A binder at this site on the UPF0102 protein Spith_1087, from Spirochaetaceae, has to satisfy several kinds of chemistry at once. An exposed strand offers backbone hydrogen bonds, while acidic and basic side chains sit beside leucines and phenylalanines that favor nonpolar cover. Every structure and binding effect described here was computed, and none was measured.

Target: MNRRAQGARGEEQAVSYLLAEGYRILERNFTGSAGEVDIIAVRGRTLVFVEVKSWKGFGMSDLEYALSPRKKERIVRTAREFLLRGGFDEERFDIRFDVVFIGRSGEVRHIPAAFDGTEDGTDCSGD

Starting nanobody: DVQLQASGGGSVQAGGSLRLSCVASQNIVDLASMGWYRQVPGSQRERVALIFGDDTVYAGSVEGRFTISRDNAKNSIYLQMNNLKPEDSAVYYCRANRLHTYWGQGTQVTVSS

Computed backbone of the complex, before any changes:
């Protein structure tokens, strides 16, 4: 089975999980100028930008290193583009960035608020 | 499988109005995130409006002029487009998103100055 088919299966498992948890799916594979967000979902007034990762058997301590600072930055910038294009008012919606790990047997681990939107790296100090 | 059929496009002068309709083949409109997108040749599709649960959101370029609505009994969504401008000319697509993403065939909107 090629990587594209495995990636599509993992993303579908993440979508199924989110639906079962009461989320609605707004977008998949949203591509902006800065990058891509795998799943954009909503529950109530919480708008969630989800990165789906394969779980390769690493321990839980490795979860915090699953995304590079540059990858987080690209996700945050892409999410802000989605908000602006779609008229999502941050005063109406809480924004959250999540990671969902999908194991080889379909195990799902959902890490809500895996990183903060202030980690986009655009605040490089001149000091 | 869900099929979406969009209709209601046409030609209109600037300042005019059109109403697009999208009928789903299954009872999904209340459960899915429903939306209207548009595409000008040579460009990517852009999101125009979304309806999900009790919420709607609009692209800034259409806010105040366009209204998305849902009729669960008819398993349909609509896009009321008022005060149309030439830059609104595009092929309009409806989309349903739930476990899978479903796209309707487009309907052409042409706004002449």
């Amino acid at each position: 089975m090629n990587r594209r088919a495995q990636g599509a299966r993992g993303e579908e498992q993440a979508v199924s999980y989110l639906l079962a948890e009461g989320y609605r799916i707004l977008e998949r594979n949203f591509t902006g100028s800065a990058g891509e967000v795998d799943i954009i979902a909503v529950r109530g007034r919480t708008l969630v930008f989800v990165e789906v990762k394969s779980w390769k058997g690493f321990g839980m301590s490795d979860l915090e290193y699953a995304l590079s600072p540059r990858k987080k930055e690209r996700i945050v910038r892409t999410a802000r583009e989605f908000l602006l294009r779609g008229g999502f008012d941050e005063e109406r919606f809480d924004i959250r960035f999540d990671v969902v790990f999908i194991g080889r047997s379909g195990e799902v681990r959902h890490i809500p608020a895996a990183f903060d939107g202030t980690e986009d790296g655009t605040d490089c100090s001149g000091d | 499988d869900v099929q979406l059929q969009a209709s209601g496009g046409g030609s209109v002068q600037a300042g005019g109005s059109l109403r697009l309709s999208c009928v789903a083949s299954q009872n999904i409109v209340d459960l899915a995130s429903m939306g209207w997108y548009r595409q000008v040749p040579g460009s990517q599709r852009e999101r125009v409006a979304l309806i999900f649960g009790d919420d709607t959101v609009y692209a800034g370029s259409v806010e105040g002029r366009f209204t998305i609505s849902r009729d669960n009994a008819k398993n349909s969504i609509y896009l009321q487009m008022n005060n149309l401008k030439p830059e609104d000319s595009a092929v309009y697509y409806c989309r349903a998103n739930r476990l899978h993403t479903y796209w309707g065939q487009g309907t052409q909107v042409t706004v002449s100055s």

Residues are numbered sequentially along each chain, without an antibody numbering scheme. Replacements were always in the binder, and each design was compared with its parent, the best design up to that point.

Design 1 was D30E+A59Y. In CDR1, D30 hydrogen-bonded through its backbone to target R24, and in CDR2, A59 grazed target R85 and G86. The modelled interface deteriorated sharply. No reliable pose emerged, so crowding by the much larger tyrosine was only a possible cause.

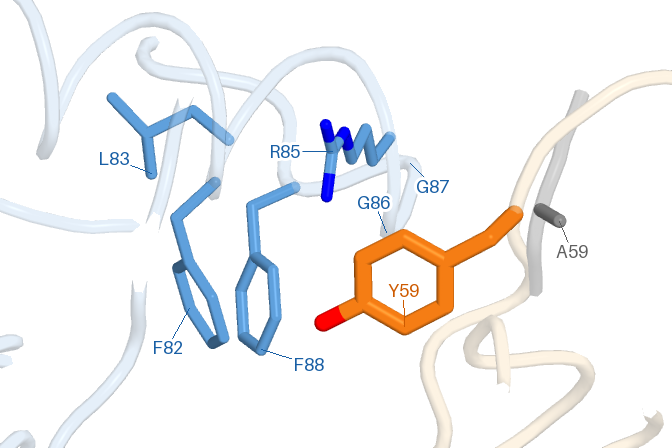
A59Y laid onto the parent's pose near target F82, R85 and G86, with the old side chain gray, the new one orange and target residues blue. In every panel, a dashed line is a polar contact in that particular model; the description keeps to bonds found in a majority of the models.

Design 2 combined L31K+S33T+Y58E. In CDR1, the L31 backbone bonded to target R24 and S33 rested against target L26, while Y58 in CDR2 brushed target G86 and G87. It scored about level with the parent and was not kept. T33 retained the L26 contact and added a hydrogen bond to the target I25 backbone, while K31 and E58 touched what their predecessors had. The extra bond may have been worth little, or been offset by the other replacements.

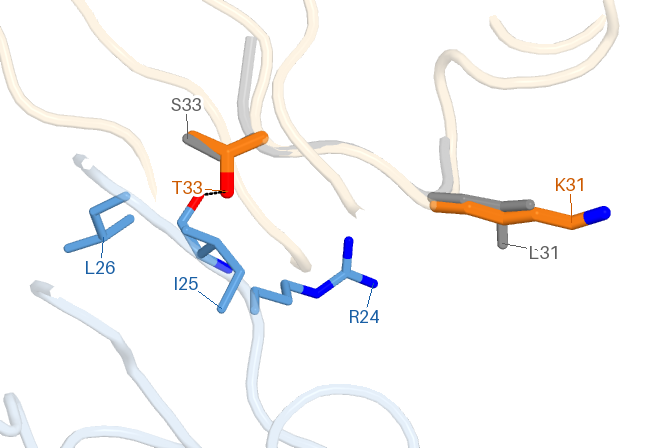
S33T and L31K beside target R24, I25 and L26.

Design 3, D30E+S33E, altered the CDR1 residues that met target R24 and L26. By the model, it was far less likely to bind. Its contacts could not be established, but a glutamate at binder position 33 would plausibly put a negative charge against nonpolar L26 and near acidic E27 of the target.

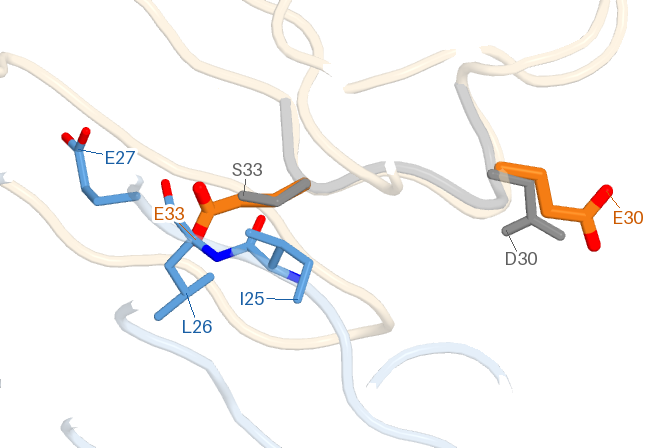
S33E and D30E overlaid on the parent's pose, with target I25, L26 and E27.

Design 4 carried F52W+R98L+L99Y. F52 in CDR2 nestled among target L26, V42, F88 and F93. In CDR3, R98 and L99 lay against target L19, with L99 also touching target S16 and bonding through its backbone to target R28. The modelled interaction became much weaker, with no dependable pose. The bulkier rings may not have fitted, though no single replacement could be blamed.

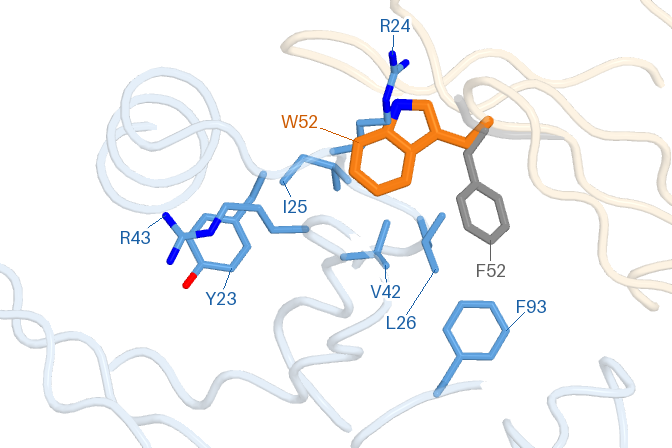
F52W placed on the parent's pose among target L26, V42 and F93.

Design 5 was G53L+R95Y+R98N. G53 in CDR2 only just reached target R24, and R98 touched target L19. R95 in CDR3 formed a salt bridge with target E27 and a hydrogen bond to the target L26 backbone. The design scored far below the parent and could not be placed with confidence. Tyrosine cannot reproduce arginine's charge pairing, which made R95Y a reasonable suspect.

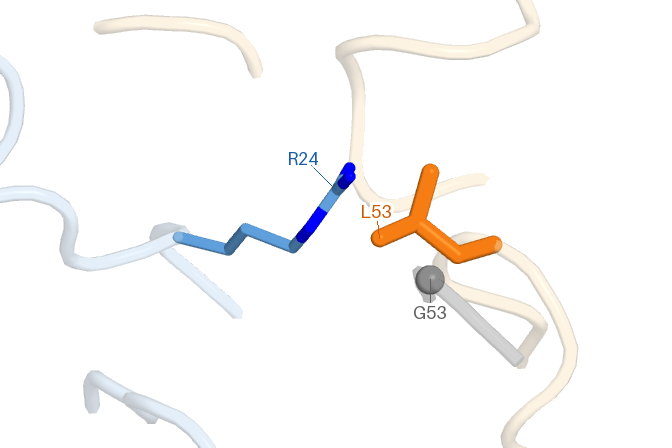
G53L superimposed on the parent's pose beside target R24.

In design 6, S33T+N97A+L99K, the old S33 touched target L26 and L99 covered target S16 and L19. N97 in CDR3 leaned on target I25 and hydrogen-bonded to the L26 backbone. The combination was expected to reduce affinity greatly, and its pose was uncertain. Alanine lacks asparagine's polar amide and lysine would bring charge to a leucine contact, so either might have loosened CDR3.

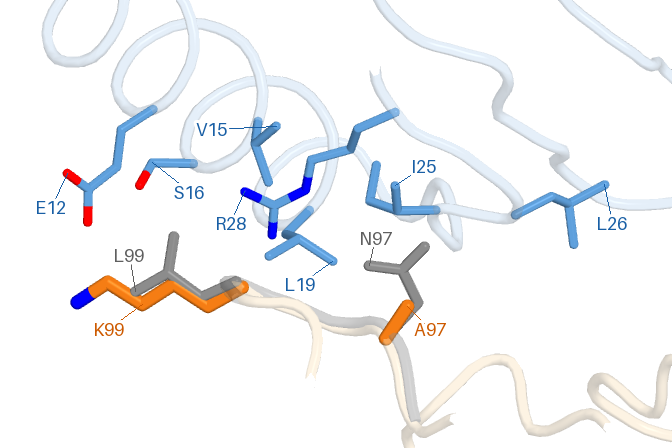
L99K and N97A on the parent's pose, near target S16, L19, I25 and L26.

Design 7, F52W+V57P, changed CDR2 residues that both lay against target F88 and F93. The modelled interface deteriorated severely, leaving no trustworthy arrangement. Tryptophan may have overfilled the hydrophobic patch, or proline may have distorted the binder's backbone.

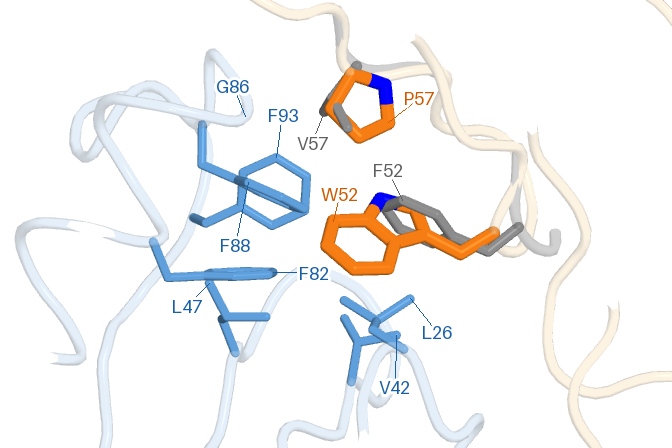
F52W and V57P laid onto the parent's pose, with target L26, V42, F88 and F93.

Design 8, F52V+R95A, shortened the side chains facing that patch and target E27, respectively. It scored far below the parent. No clear pose was available, but the simultaneous loss of aromatic packing and a salt bridge was a likely explanation.

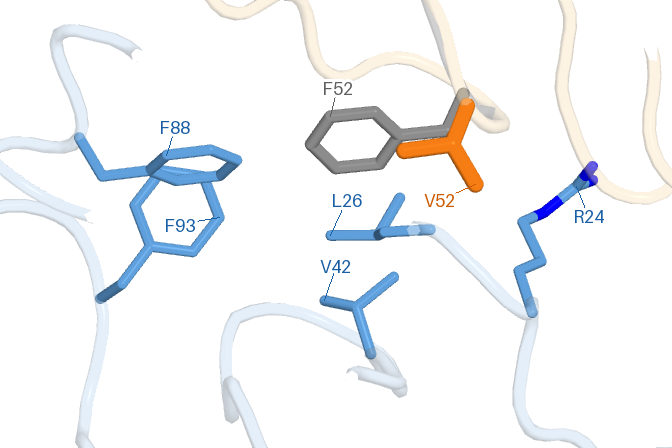
F52V overlaid on the parent's pose among target L26, V42, F88 and F93.

Design 9 was G53R+T101L. G53 skimmed target R24, and T101 in CDR3 made slight contact with target R28. Binding became much less likely in the model, which gave no settled pose. An arginine near target R24 could have been repelled, or the loop may have needed glycine's flexibility.

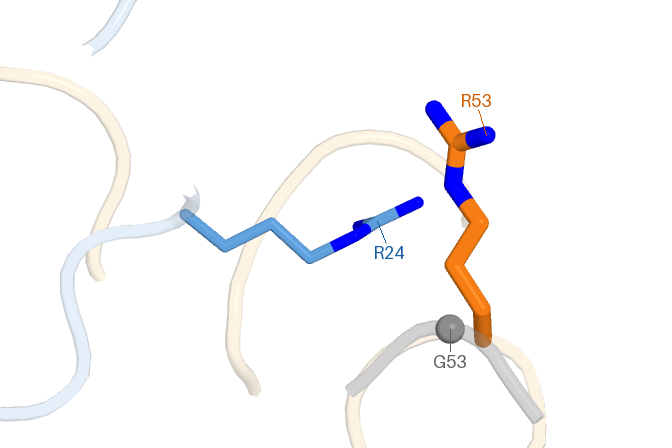
G53R placed on the parent's pose next to target R24.

Design 10 paired S33T+R98E, at positions touching target L26 and L19, respectively. The modelled interaction got stronger, and this design became the parent. T33 again added a hydrogen bond to the target I25 backbone, while E98 still rested on L19. Reversing the charge at binder position 98 may have suited nearby target R28, but neither replacement was tested alone.

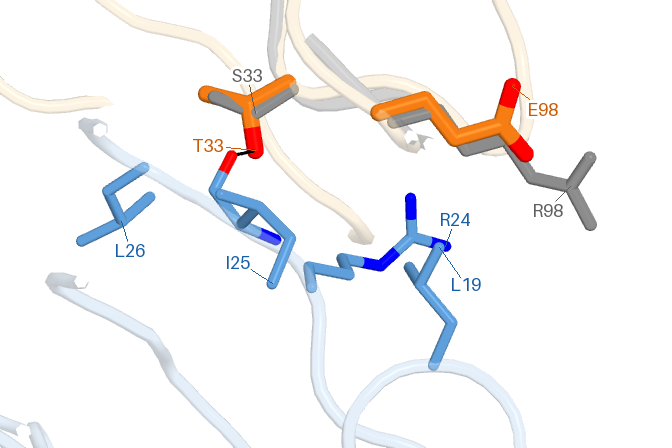
R98E and S33T with target L19, I25 and L26.

Design 11 added D30Q+G53W to that parent, in which the D30 backbone bonded to target R24 and G53 lightly touched it. The result scored below the parent. Q30 kept the backbone bond, and W53 spread over target R24, V42 and R43, but binder R70 now sat close to target R24. Repulsion between those arginines, or the loss of glycine, may have outweighed the added packing.

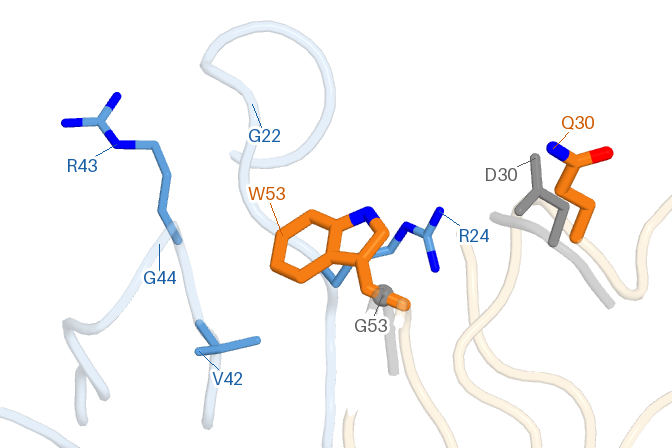
G53W and D30Q near target R24, V42 and R43.

Design 12 was A32I+N97Y+L99F. A32 in CDR1 grazed target R24, N97 bonded to the target L26 backbone, and L99 sat against target S16 and L19. A large reduction in affinity was predicted, with no reliable pose. Every replacement added bulk, which could have pushed the loops away from the target's strand and helix.

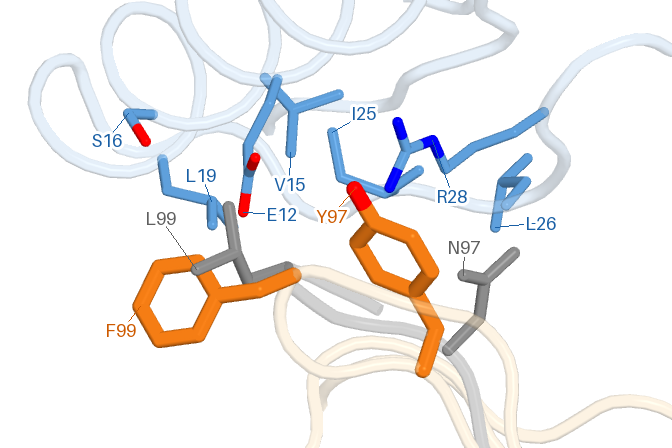
N97Y and L99F superimposed on the parent's pose, with target S16, L19, I25 and L26.

Design 13 combined D30A+L31F+D55Q. Both CDR1 residues bonded through their backbones to target R24, and D55 in CDR2 formed a salt bridge, in this parent with target R45. The modelled interaction weakened greatly. The backbone bonds survived, while Q55 hydrogen-bonded to the target G44 backbone and touched target F93. These neutral contacts were perhaps a poor exchange for the salt bridge, although the CDR1 replacements may also have contributed.

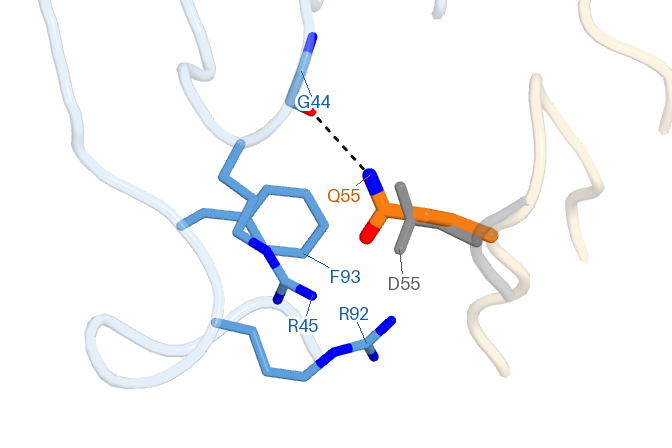
D55Q among target G44, R45, R92 and F93.

Design 14, D55W+N97H, replaced the partners of target R45 and the target L26 backbone. It scored far below the parent, and its placement was unreliable. Tryptophan could not have kept the salt bridge, and histidine may have fitted the strand less well than asparagine.

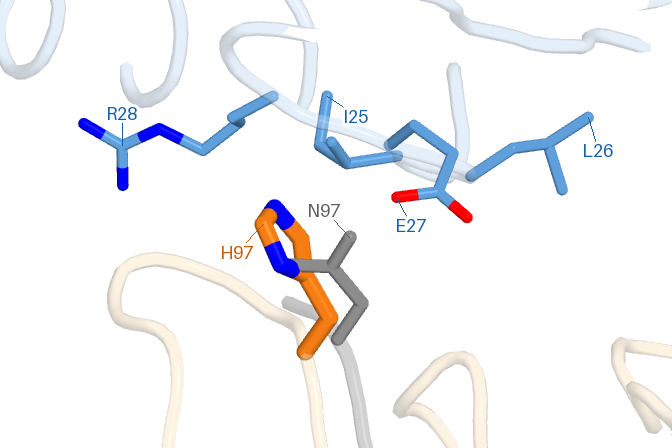
N97H beside target I25, L26, E27 and R28.

Design 15 was D30E+L31K+Y58E. The D30 and L31 backbones bonded to target R24, and Y58 brushed target G86 and G87. The modelled interface improved, and these replacements were carried forward. The new residues made the same contacts as the old, so those contacts did not explain the gain. Tolerance of D30E here pointed toward A59Y and S33E as the trouble in designs 1 and 3, though the parent differed.

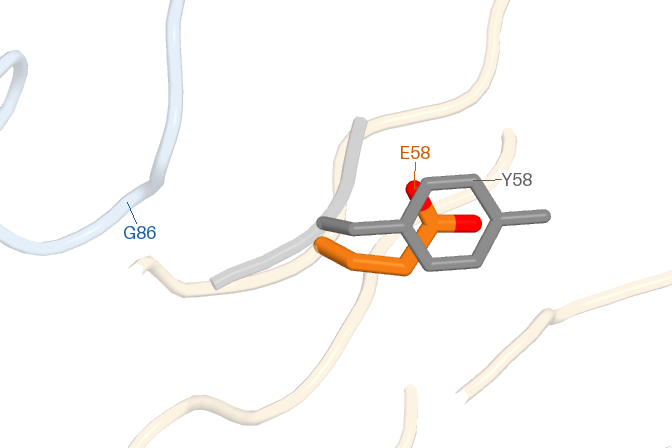
Y58E next to target G86.

Design 16 carried L50I+N97Y+T101K. In the new parent, N97 lay against target I25, while L50 in CDR2 and T101 only skimmed target F88 and R28, respectively. By the model, it was much less likely to bind, and no credible pose was found. Tyrosine may again have been too large beside the strand, and lysine could have been repelled by target R28.

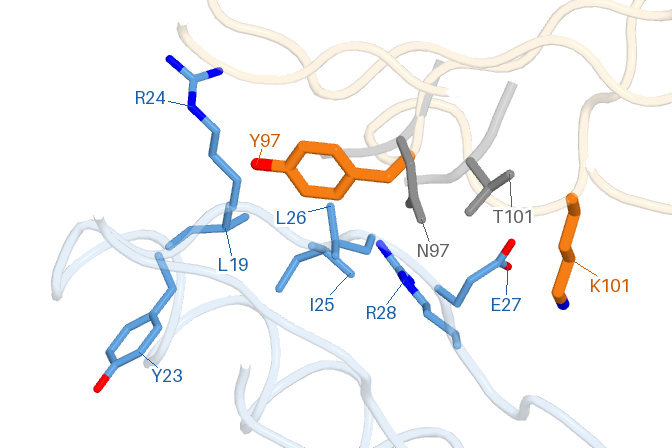
N97Y and T101K laid onto the parent's pose, near target I25, L26, E27 and R28.

The best design overall was design 15, carrying D30E+L31K+S33T+Y58E+R98E. It scored far above the starting nanobody, and its interface was predicted with moderate confidence.

Final nanobody: DVQLQASGGGSVQAGGSLRLSCVASQNIVEKATMGWYRQVPGSQRERVALIFGDDTVEAGSVEGRFTISRDNAKNSIYLQMNNLKPEDSAVYYCRANELHTYWGQGTQVTVSS

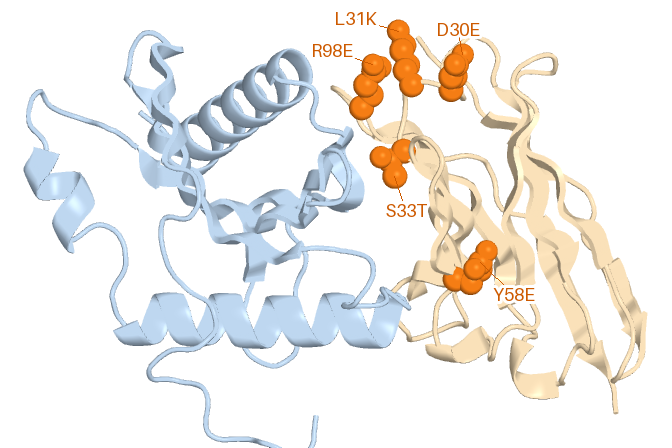
The whole final complex, with the target pale blue, the binder pale orange and the side chains that differ from the start as orange spheres.

The predictions favored a binder that follows the target strand from R24 to R28 with hydrogen bonds and complementary charge. The backbones of binder E30 and K31 met target R24, and those of E98 and L99 met target R28. A small hydroxyl-bearing residue, T33, reached the target I25 backbone. Binder R95 and framework R47 supplied positive charge to target E27, supported by a hydrogen bond from Y37, although the framework residues were never varied.

On either side of the strand, the model preferred nonpolar side chains of the original size: binder F52 against target L26, V42, F88 and F93, V57 against target F88, and L99 against target S16 and L19. It also favored an acid at binder position 55, paired in the final design with target R92, along with glycine at 53 and a compact asparagine at 97. Glutamates at binder positions 30, 58 and 98 and lysine at 31 accompanied the predicted gains.

The changes to avoid, by these predictions, were added bulk at binder positions 53, 59, 97 and 99, resizing F52, placing charge at 33 or 99, and removing the charges of D55 or R95. Because every design combined replacements, each of these single-position preferences remained an inference.